Mutational analysis of a minibinder against a Streptomyces diacarni barstar domain

The starting design was a 73-residue minibinder modeled against a barstar (barnase inhibitor) domain-containing protein from Streptomyces diacarni. It sat on the target mainly through its N-terminal loop, second helix and third strand. All structures and effects on binding described here were computed rather than measured.

Target sequence: MPSDSTETGIDLYALRTTEGFFGNESELATFHAPKAERLASPAHPPAPETLELRVLNSTGQPIAAYTIGSAKIVEEFRHGEGRVDLRVTGYLWDLPRARTEEIWSIWREDTTGHEPRVWARLDEEGRTAWLDAARLRAAWHYPLPATGSDEFIVEGAHVTDTAALYCALGEAMNGPGGYYGADLDALKDCLRGNFGPVAPFTLIWHNSRSGSDDALDLNQVGTPALRTRPTPWRRWDGC

Starting binder sequence: PRDYLPRALRPDPYRRRRRAARRASGNPYVEDEDGVKFLDLDLVPFSEDNARLPLRALGERFNVRVIFDDDDR

Structure prediction before any mutation:
């Protein structure tokens, strides 16, 4: 039997764009959706208390959602032919980073999802937005079954900051755009299951020292404290 | 529904404040619910050596073998 919650999941509008949604720094937000397509004729105009703003890929399939609590469509201007301009208010559970809109656009353009390390072309702020998008996509598909290999290879060549570490880890564990935590607490939760791979497994970190081939890592005379790479030539000016 | 999601999939509105408090204390370690301390990678300069410590600690705790495949071992 369908529950009452399934009946409240009616698709109301197809949005082309949003204004004021991404980069919103307030939990109580107002945003605009110009030139939206109205999908349903409301048989009764309820005041829905919760809306989902679903992110669609290029084939129209939902891949993630933002939940908007106590949502109201406070204005609807009709253009004719089923087109409307909307003004929506509500409470944002997830504050959408401005850069996350860029990530969704990248994923909309890449429907195959096969290109690895796209996050590596982003700066640290972009990588942080990548992790937010990956988390939301993982939430849409949760729980992820444990399948496949018991060995996972993380390519370390681009891991230059903490955001990059989690981008690379999520991709190694769950494929391009995959998620396996965005901090140590989240990583710990992922290790407990339902995020794809489960222990026991082997995690192999290739090139954990960024592309150096020299023998300086063979010098073990110092204590094992924090070490910097001793060969600056491998960074080369401009190369 | 988001109410059924584990913490790893939810935003953490207090994380920034907890991290600021640890930064002010000068202690870069975070203690989890079980009393195990981990180096908080957001509180130290990033380096491969700093990343290895918490990864090894979590690996030992969760039965994950962590191998760092560097040149010339």
């Amino acid at each position: 039997m369908p529950s009452d919650s399934t009946e409240t999941g009616i698709d109301l509008y197809a949005l082309r764009t949003t204004e004021g949604f991404f980069g919103n720094e307030s939990e109580l937000a107002t945003f605009h959706a110009p030139k939206a397509e109205r999908l349903a004729s409301p048989a009764h105009p309820p005041a829905p208390e919760t809306l989902e703003l679903r992110v669609l890929n290029s084939t129209g399939q939902p891949i993630a959602a933002y939940t908007i609590g106590s949502a109201k469509i406070v204005e609807e201007f009709r253009h004719g032919e089923g087109r409307v301009d909307l003004r929506v208010t509500g409470y944002l559970w997830d504050l959408p980073r401005a850069r996350t809109e860029e990530i969704w656009s990248i994923w909309r353009e890449d429907t195959t999802g096969h290109e690895p390390r796209v996050w590596a072309r982003l700066d640290e702020e972009g990588r942080t937005a990548w992790l937010d998008a990956a988390r939301l996509r993982a939430a849409w598909h949760y729980p992820l079954p444990a399948t496949g290999s018991d060995e996972f290879i993380v390519e370390g060549a681009h891991v230059t900051d903490t955001a990059a570490l989690y981008c690379a880890l999520g991709e190694a564990m769950n494929g391009p755009g995959g998620y396996y935590g965005a901090d140590l607490d989240a990583l710990k939760d992922c290790l407990r299951g339902n995020f794809g791979p489960v222990a026991p497994f082997t995690l192999i970190w290739h090139n954990s020292r960024s592309g150096s081939d020299d023998a300086l890592d063979l010098n073990q005379v110092g204590t094992p404290a924090l070490r910097t790479r001793p060969t600056p030539w491998r960074r080369w000016d401009g190369c | 529904p988001r109410d059924y999601l584990p913490r790893a999939l939810r935003p953490d509105p207090y994380r920034r404040r907890r991290r600021a408090a640890r930064r002010a204390s000068g202690n870069p370690y975070v203690e989890d619910e079980d009393g195990v301390k981990f180096l908080d990678l957001d509180l130290v300069p990033f380096s491969e050596d700093n990343a290895r410590l918490p990864l090894r600690a979590l690996g030992e705790r969760f039965n994950v073998r962590v191998i760092f495949d560097d040149d010339d071992r």

In the binder's N-terminal loop, Ala8 and Leu9 made backbone hydrogen bonds and nestled around target Phe195. Binder Phe46 covered target Val159 to Thr162, while Leu55, Leu58 and Phe62 of the second helix lay across target Trp205, Leu187 and Leu191. The third strand, from binder Arg65 to Asp69, paired with the target backbone from Phe201 to Asn207. Each mutant of the binder was built on, and compared with, the best design so far, termed the incumbent.

1. With R52I/R65K introduced, the predicted affinity for the target fell. Arg52, in the binder's second helix, had no stable partner, and isoleucine only grazed target Arg229. Lysine at strand position 65 kept the backbone hydrogen bonds to target Phe201 and Leu203 and the contact with Thr202. These contacts did not explain the loss.

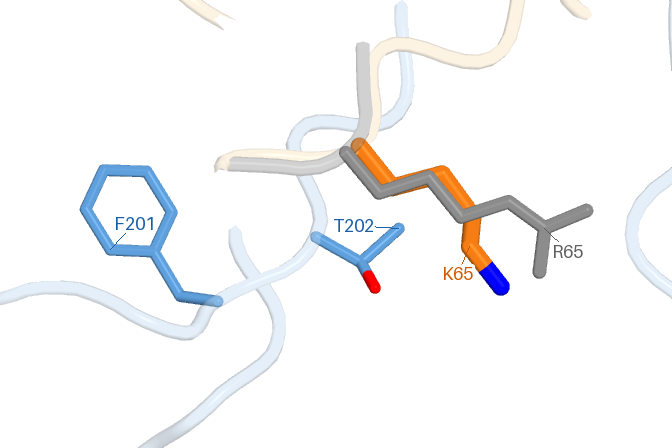
R65K beside target Phe201 and Thr202, with the old side chain in gray, the new one in orange and target residues in blue. These views use one predicted model apiece and draw its polar contacts as dashes; some don't hold up in repeat predictions, and the text doesn't count them.

2. When D49E/R61Y was modeled, the stability of the complex was essentially unaffected. In the binder's second helix, the longer Glu49 reached target Leu216, whereas aspartate had made no lasting contact. Tyrosine at position 61 removed a positive charge near target Lys188 and Arg192 but only brushed the latter. Any relief of repulsion brought no net benefit, and the pair was not retained.

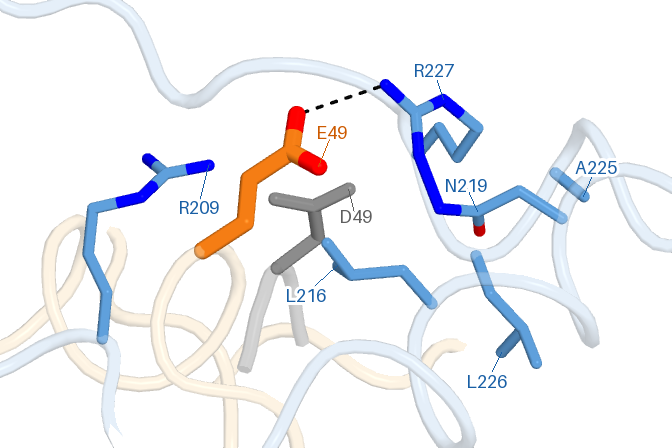
D49E with nearby target residues, including Arg209, Leu216 and Asn219.

3. F62L/R65Y was flagged for a predicted loss of affinity. Binder Phe62 had spanned Lys188, Leu191 and Arg192 on a target helix, whereas the smaller leucine met only Leu191. Tyrosine at position 65 preserved the strand pairing. Reduced coverage of the helix was a plausible cause, although the two mutations were not separated.

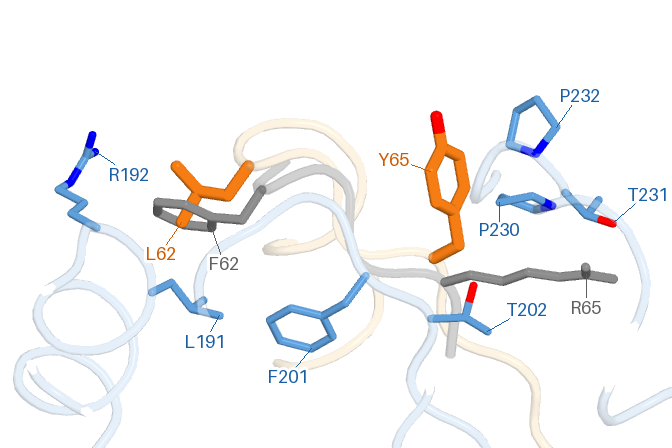
F62L and R65Y with target residues including Leu191, Arg192, Phe201 and Thr202.

4. R65A/F68W was predicted to be roughly neutral for binding. Even alanine sustained the pairing at position 65, as expected of hydrogen bonds made by the main chain. Farther along the binder strand, Trp68 rested on target Trp205 as phenylalanine had. The binder shifted on the target, and the larger ring found no additional partner.

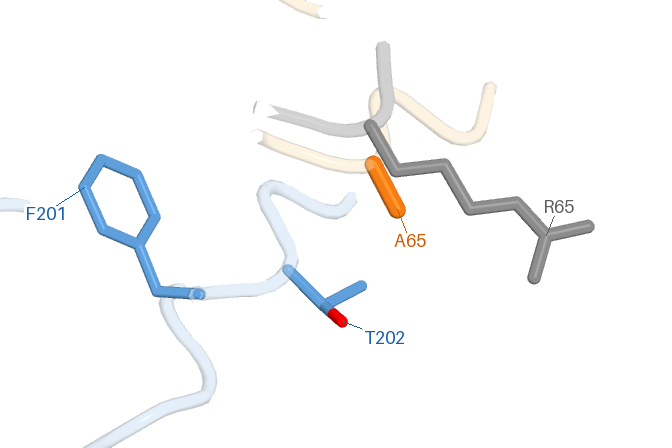
R65A beside target Phe201 and Thr202.

5. Introduced into the incumbent, R7M/D32L produced no net change in computed binding. Binder Arg7 had only skimmed target Asp185 and Asp189, while methionine lay against both, with a backbone hydrogen bond to Asp189. In the binder's first strand, Leu32 exchanged a salt bridge to target Lys188 for packing against it. A gain and a loss may have canceled.

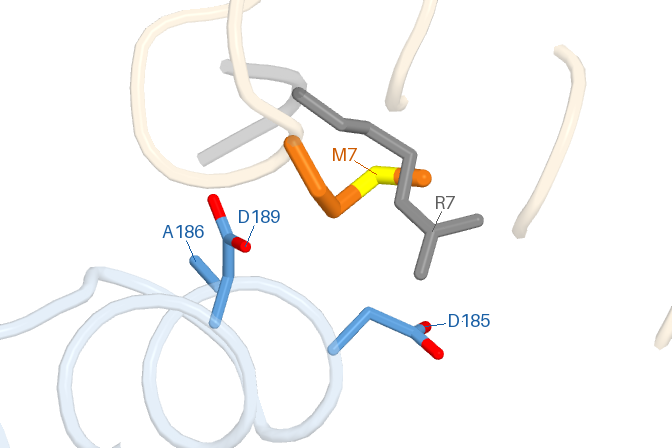
R7M with target Asp185, Ala186 and Asp189.

6. With E33R/R52P introduced, the predicted affinity fell sharply. Binder loop residue Glu33 had lightly touched target Lys188, and arginine lost this contact. Position 52 had no persistent partner before or after. However, the binder moved, and its Ala8 and Pro54 ceased packing against target Asp189 and Leu184, respectively. Proline lacks an amide hydrogen and may have distorted the second helix, although the charge reversal could also have contributed.

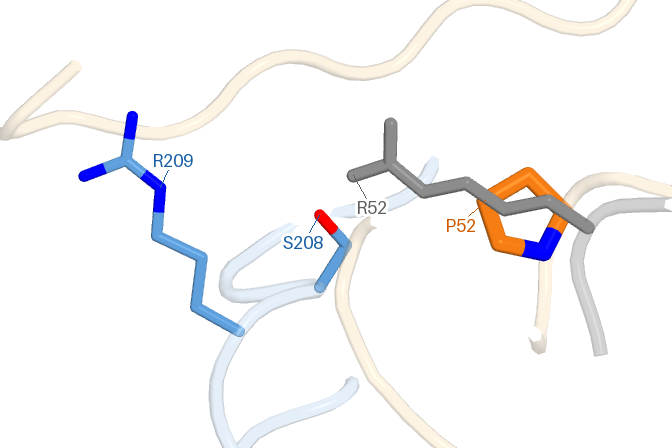
R52P near target Ser208 and Arg209.

7. When R10M/D70E was modeled, the complex was about as stable as before. Methionine at loop position 10 remained, like arginine, at the margin of target Arg135. Just beyond the third strand, glutamate at position 70 turned a glancing contact with target Ser208 into closer packing, presumably through its extra reach, without evident benefit.

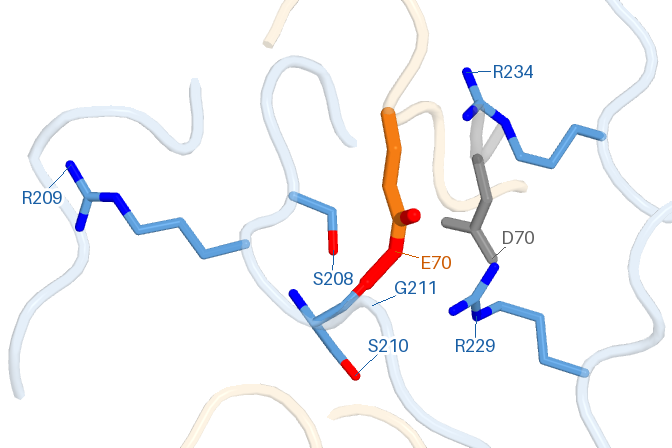
D70E with target residues including Ser208, Arg209 and Ser210.

8. L5D/R15F registered as making little difference to predicted affinity. Aspartate at loop position 5 gave up leucine's faint contacts with target Ala139 and Tyr142. In the binder's first helix, Phe15 still leaned on target Asp183 but could not form arginine's salt bridge, which thus appeared dispensable here. The starting design remained the incumbent.

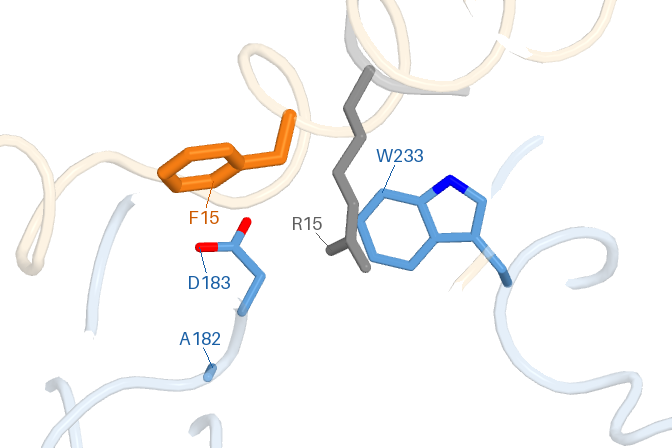
R15F with target Ala182, Asp183 and Trp233.

9. P13R/F38Y was predicted to be favorable for binding. Pro13, in the binder's first helix, had made no sustained contact. Arginine there lay against target Glu27 and Trp93, forming a salt bridge with the former and a hydrogen bond to the backbone of the latter. In the second strand, Tyr38 of the binder only grazed target Leu184, as phenylalanine had. Elsewhere, binder Asp34 gained a salt bridge to target Arg192. The contacts pointed to the new arginine, though its effect was not isolated. This mutant became the incumbent.

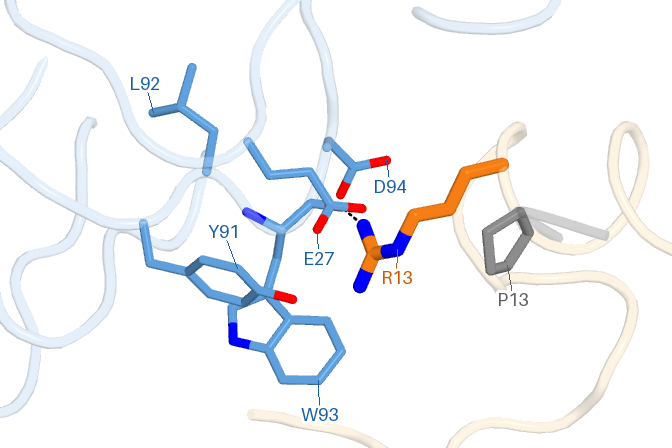
P13R with target Glu27, Tyr91, Leu92, Trp93 and Asp94.

10. Introduced into the new incumbent, L39Y/R65Q produced a loss in predicted binding. Position 39, in the second strand, stayed in marginal contact with target Leu184, and glutamine at position 65 retained the strand pairing. A salt bridge between binder Asp70 and target Arg209 disappeared, but the mutated sites themselves offered no clear explanation.

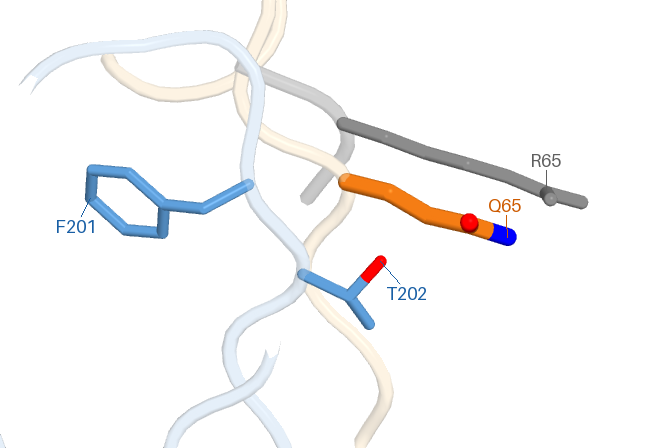
R65Q beside target Phe201 and Thr202.

11. With R7P/A57Q introduced, the predicted affinity rose. In the incumbent, binder Arg7 had contacted target Asp185 and Asp189, with a backbone hydrogen bond to the latter, but had also placed its charge near target Lys188. Proline kept only the packing against Asp189, which neighboring binder Ala8 also regained. Helix position 57 had no regular partner as either residue. Proline may have stiffened the loop usefully, since removing the charge in mutant 5 had not sufficed, but a role for binder Gln57 could not be excluded. Both mutations were carried forward.

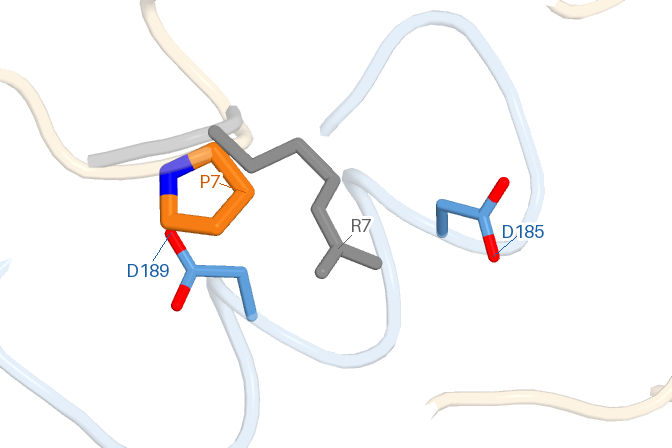
R7P with target Asp185 and Asp189.

12. When R10K/F46M was modeled, the complex was strongly destabilized. Binder Lys10 retained a backbone hydrogen bond to target Arg135, and methionine at loop position 46 met the same target residues as phenylalanine, Val159 to Thr162 and Leu165. Binder Arg22 lost its salt bridge to target Asp185, but the contacts hardly accounted for so large an effect. Because position 10 had tolerated methionine in mutant 7, exchanging a flat, rigid ring for a flexible chain at position 46 seemed the likelier cause.

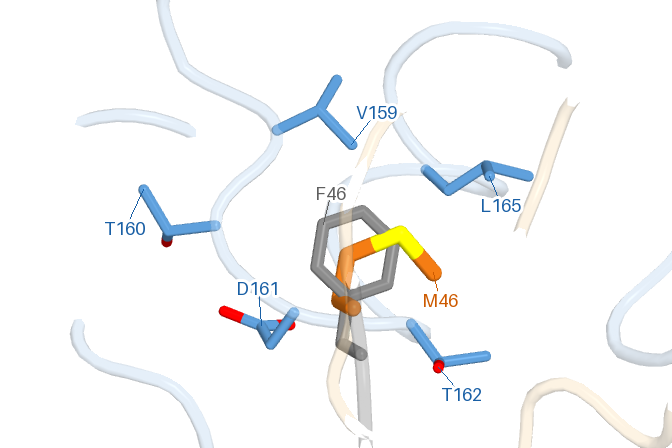
F46M with target Val159, Thr160, Asp161, Thr162 and Leu165.

13. E48T/P54L was flagged for a predicted gain in affinity. Both sites lay in the binder's second helix. The compact Thr48 settled against target Ser208 and Arg209, which glutamate had scarcely touched, while leucine at position 54 kept proline's contact with target Leu184. Elsewhere, binder Arg15 gained a salt bridge to target Asp132, and those to target Lys188 and Arg192 were lost. Closer packing, a more regular helix without proline, or both may have been responsible. This mutant became the incumbent.

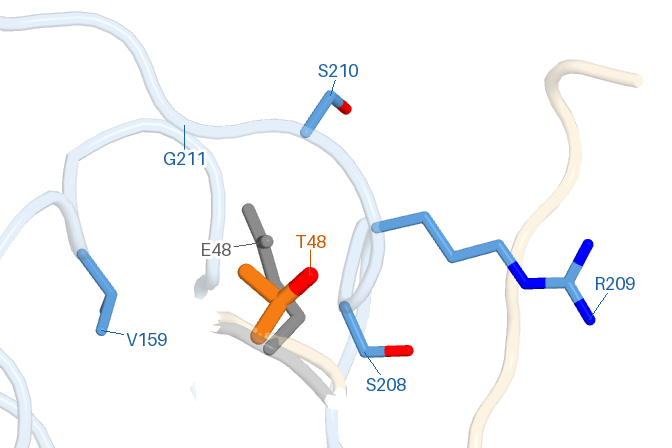
E48T with target residues including Val159, Ser208 and Arg209.

14. E33R/F46Y was computed to be about neutral for binding. Arginine at position 33 lost a slight contact with target Arg192. Tyrosine at position 46 no longer met target Val159 but still covered Thr160 to Thr162, consistent with a preference for an aromatic ring. The tolerance of E33R here, albeit in a different background, implicated R52P in the loss predicted for mutant 6.

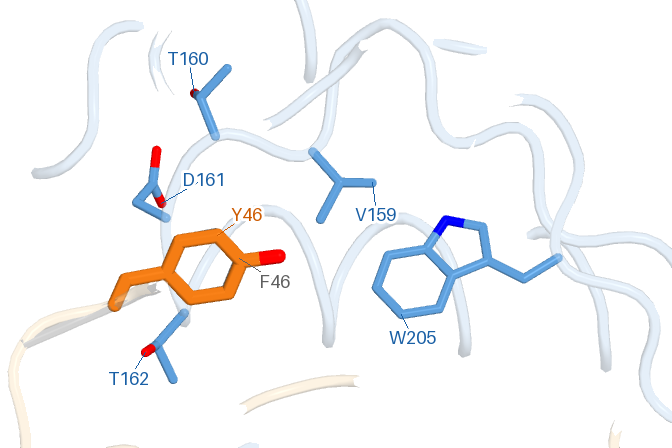
F46Y with target Val159, Thr160, Asp161, Thr162 and Trp205.

15. Introduced into the incumbent, P1E/L9F produced no appreciable change in predicted binding. Glutamate at the binder's N terminus lost proline's light touch on target Trp93. Phenylalanine at position 9 kept the backbone hydrogen bond to target Arg135 and the packing against Ala138, Ala139, Tyr142 and Phe195, and added Tyr179. Binder Thr48 and Leu58 meanwhile lost packing against target Arg209 and Lys188, respectively. Leucine apparently served this hydrophobic site adequately, and the incumbent stood.

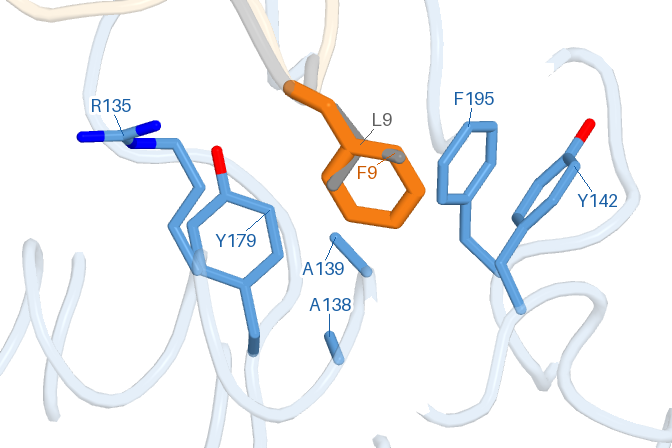
L9F with target Arg135, Ala138, Ala139, Tyr142, Tyr179 and Phe195.

The best design overall was mutant 13, which carried R7P/P13R/F38Y/E48T/P54L/A57Q. It was predicted to bind far better than the starting design, and its interface was modeled with confidence.

Final binder sequence: PRDYLPPALRPDRYRRRRRAARRASGNPYVEDEDGVKYLDLDLVPFSTDNARLLLRQLGERFNVRVIFDDDDR

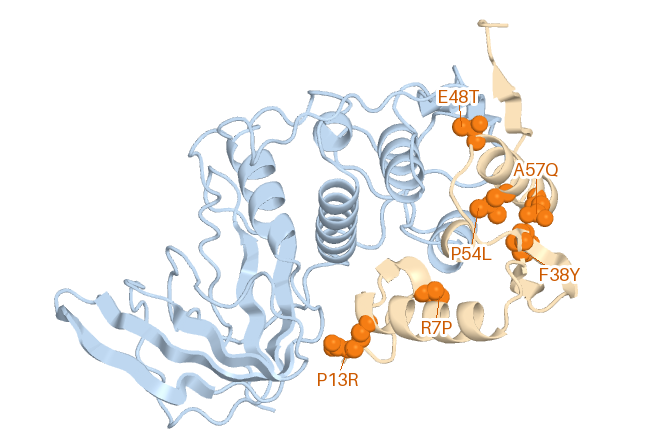
The final complex, with the target in pale blue, the binder in pale orange and side chains that differ from the start as orange spheres.

Taken together, the predictions favored a binder that paired its backbone at positions 65, 67 and 69 with the target strand, set hydrophobic residues at 55 and 58 against target Trp205 and Leu187, and anchored its N-terminal loop through Ala8 and a large hydrophobic residue at 9. Because mutations came in pairs, individual preferences remained inferences. Aromatic rings appeared preferable at binder positions 46 and 62. Predicted gains accompanied proline at 7, arginine at 13 facing target Glu27 and Trp93, threonine at 48 beside target Ser208 and Arg209, and leucine at 54 over target Leu184.

The predictions argued against proline at binder helix position 52 and against giving up the rings at 46 and 62. No mutant that replaced binder Arg65 improved on the incumbent, although the one carrying alanine was tolerated, and larger side chains at positions 9, 68 and 70 brought no evident advantage.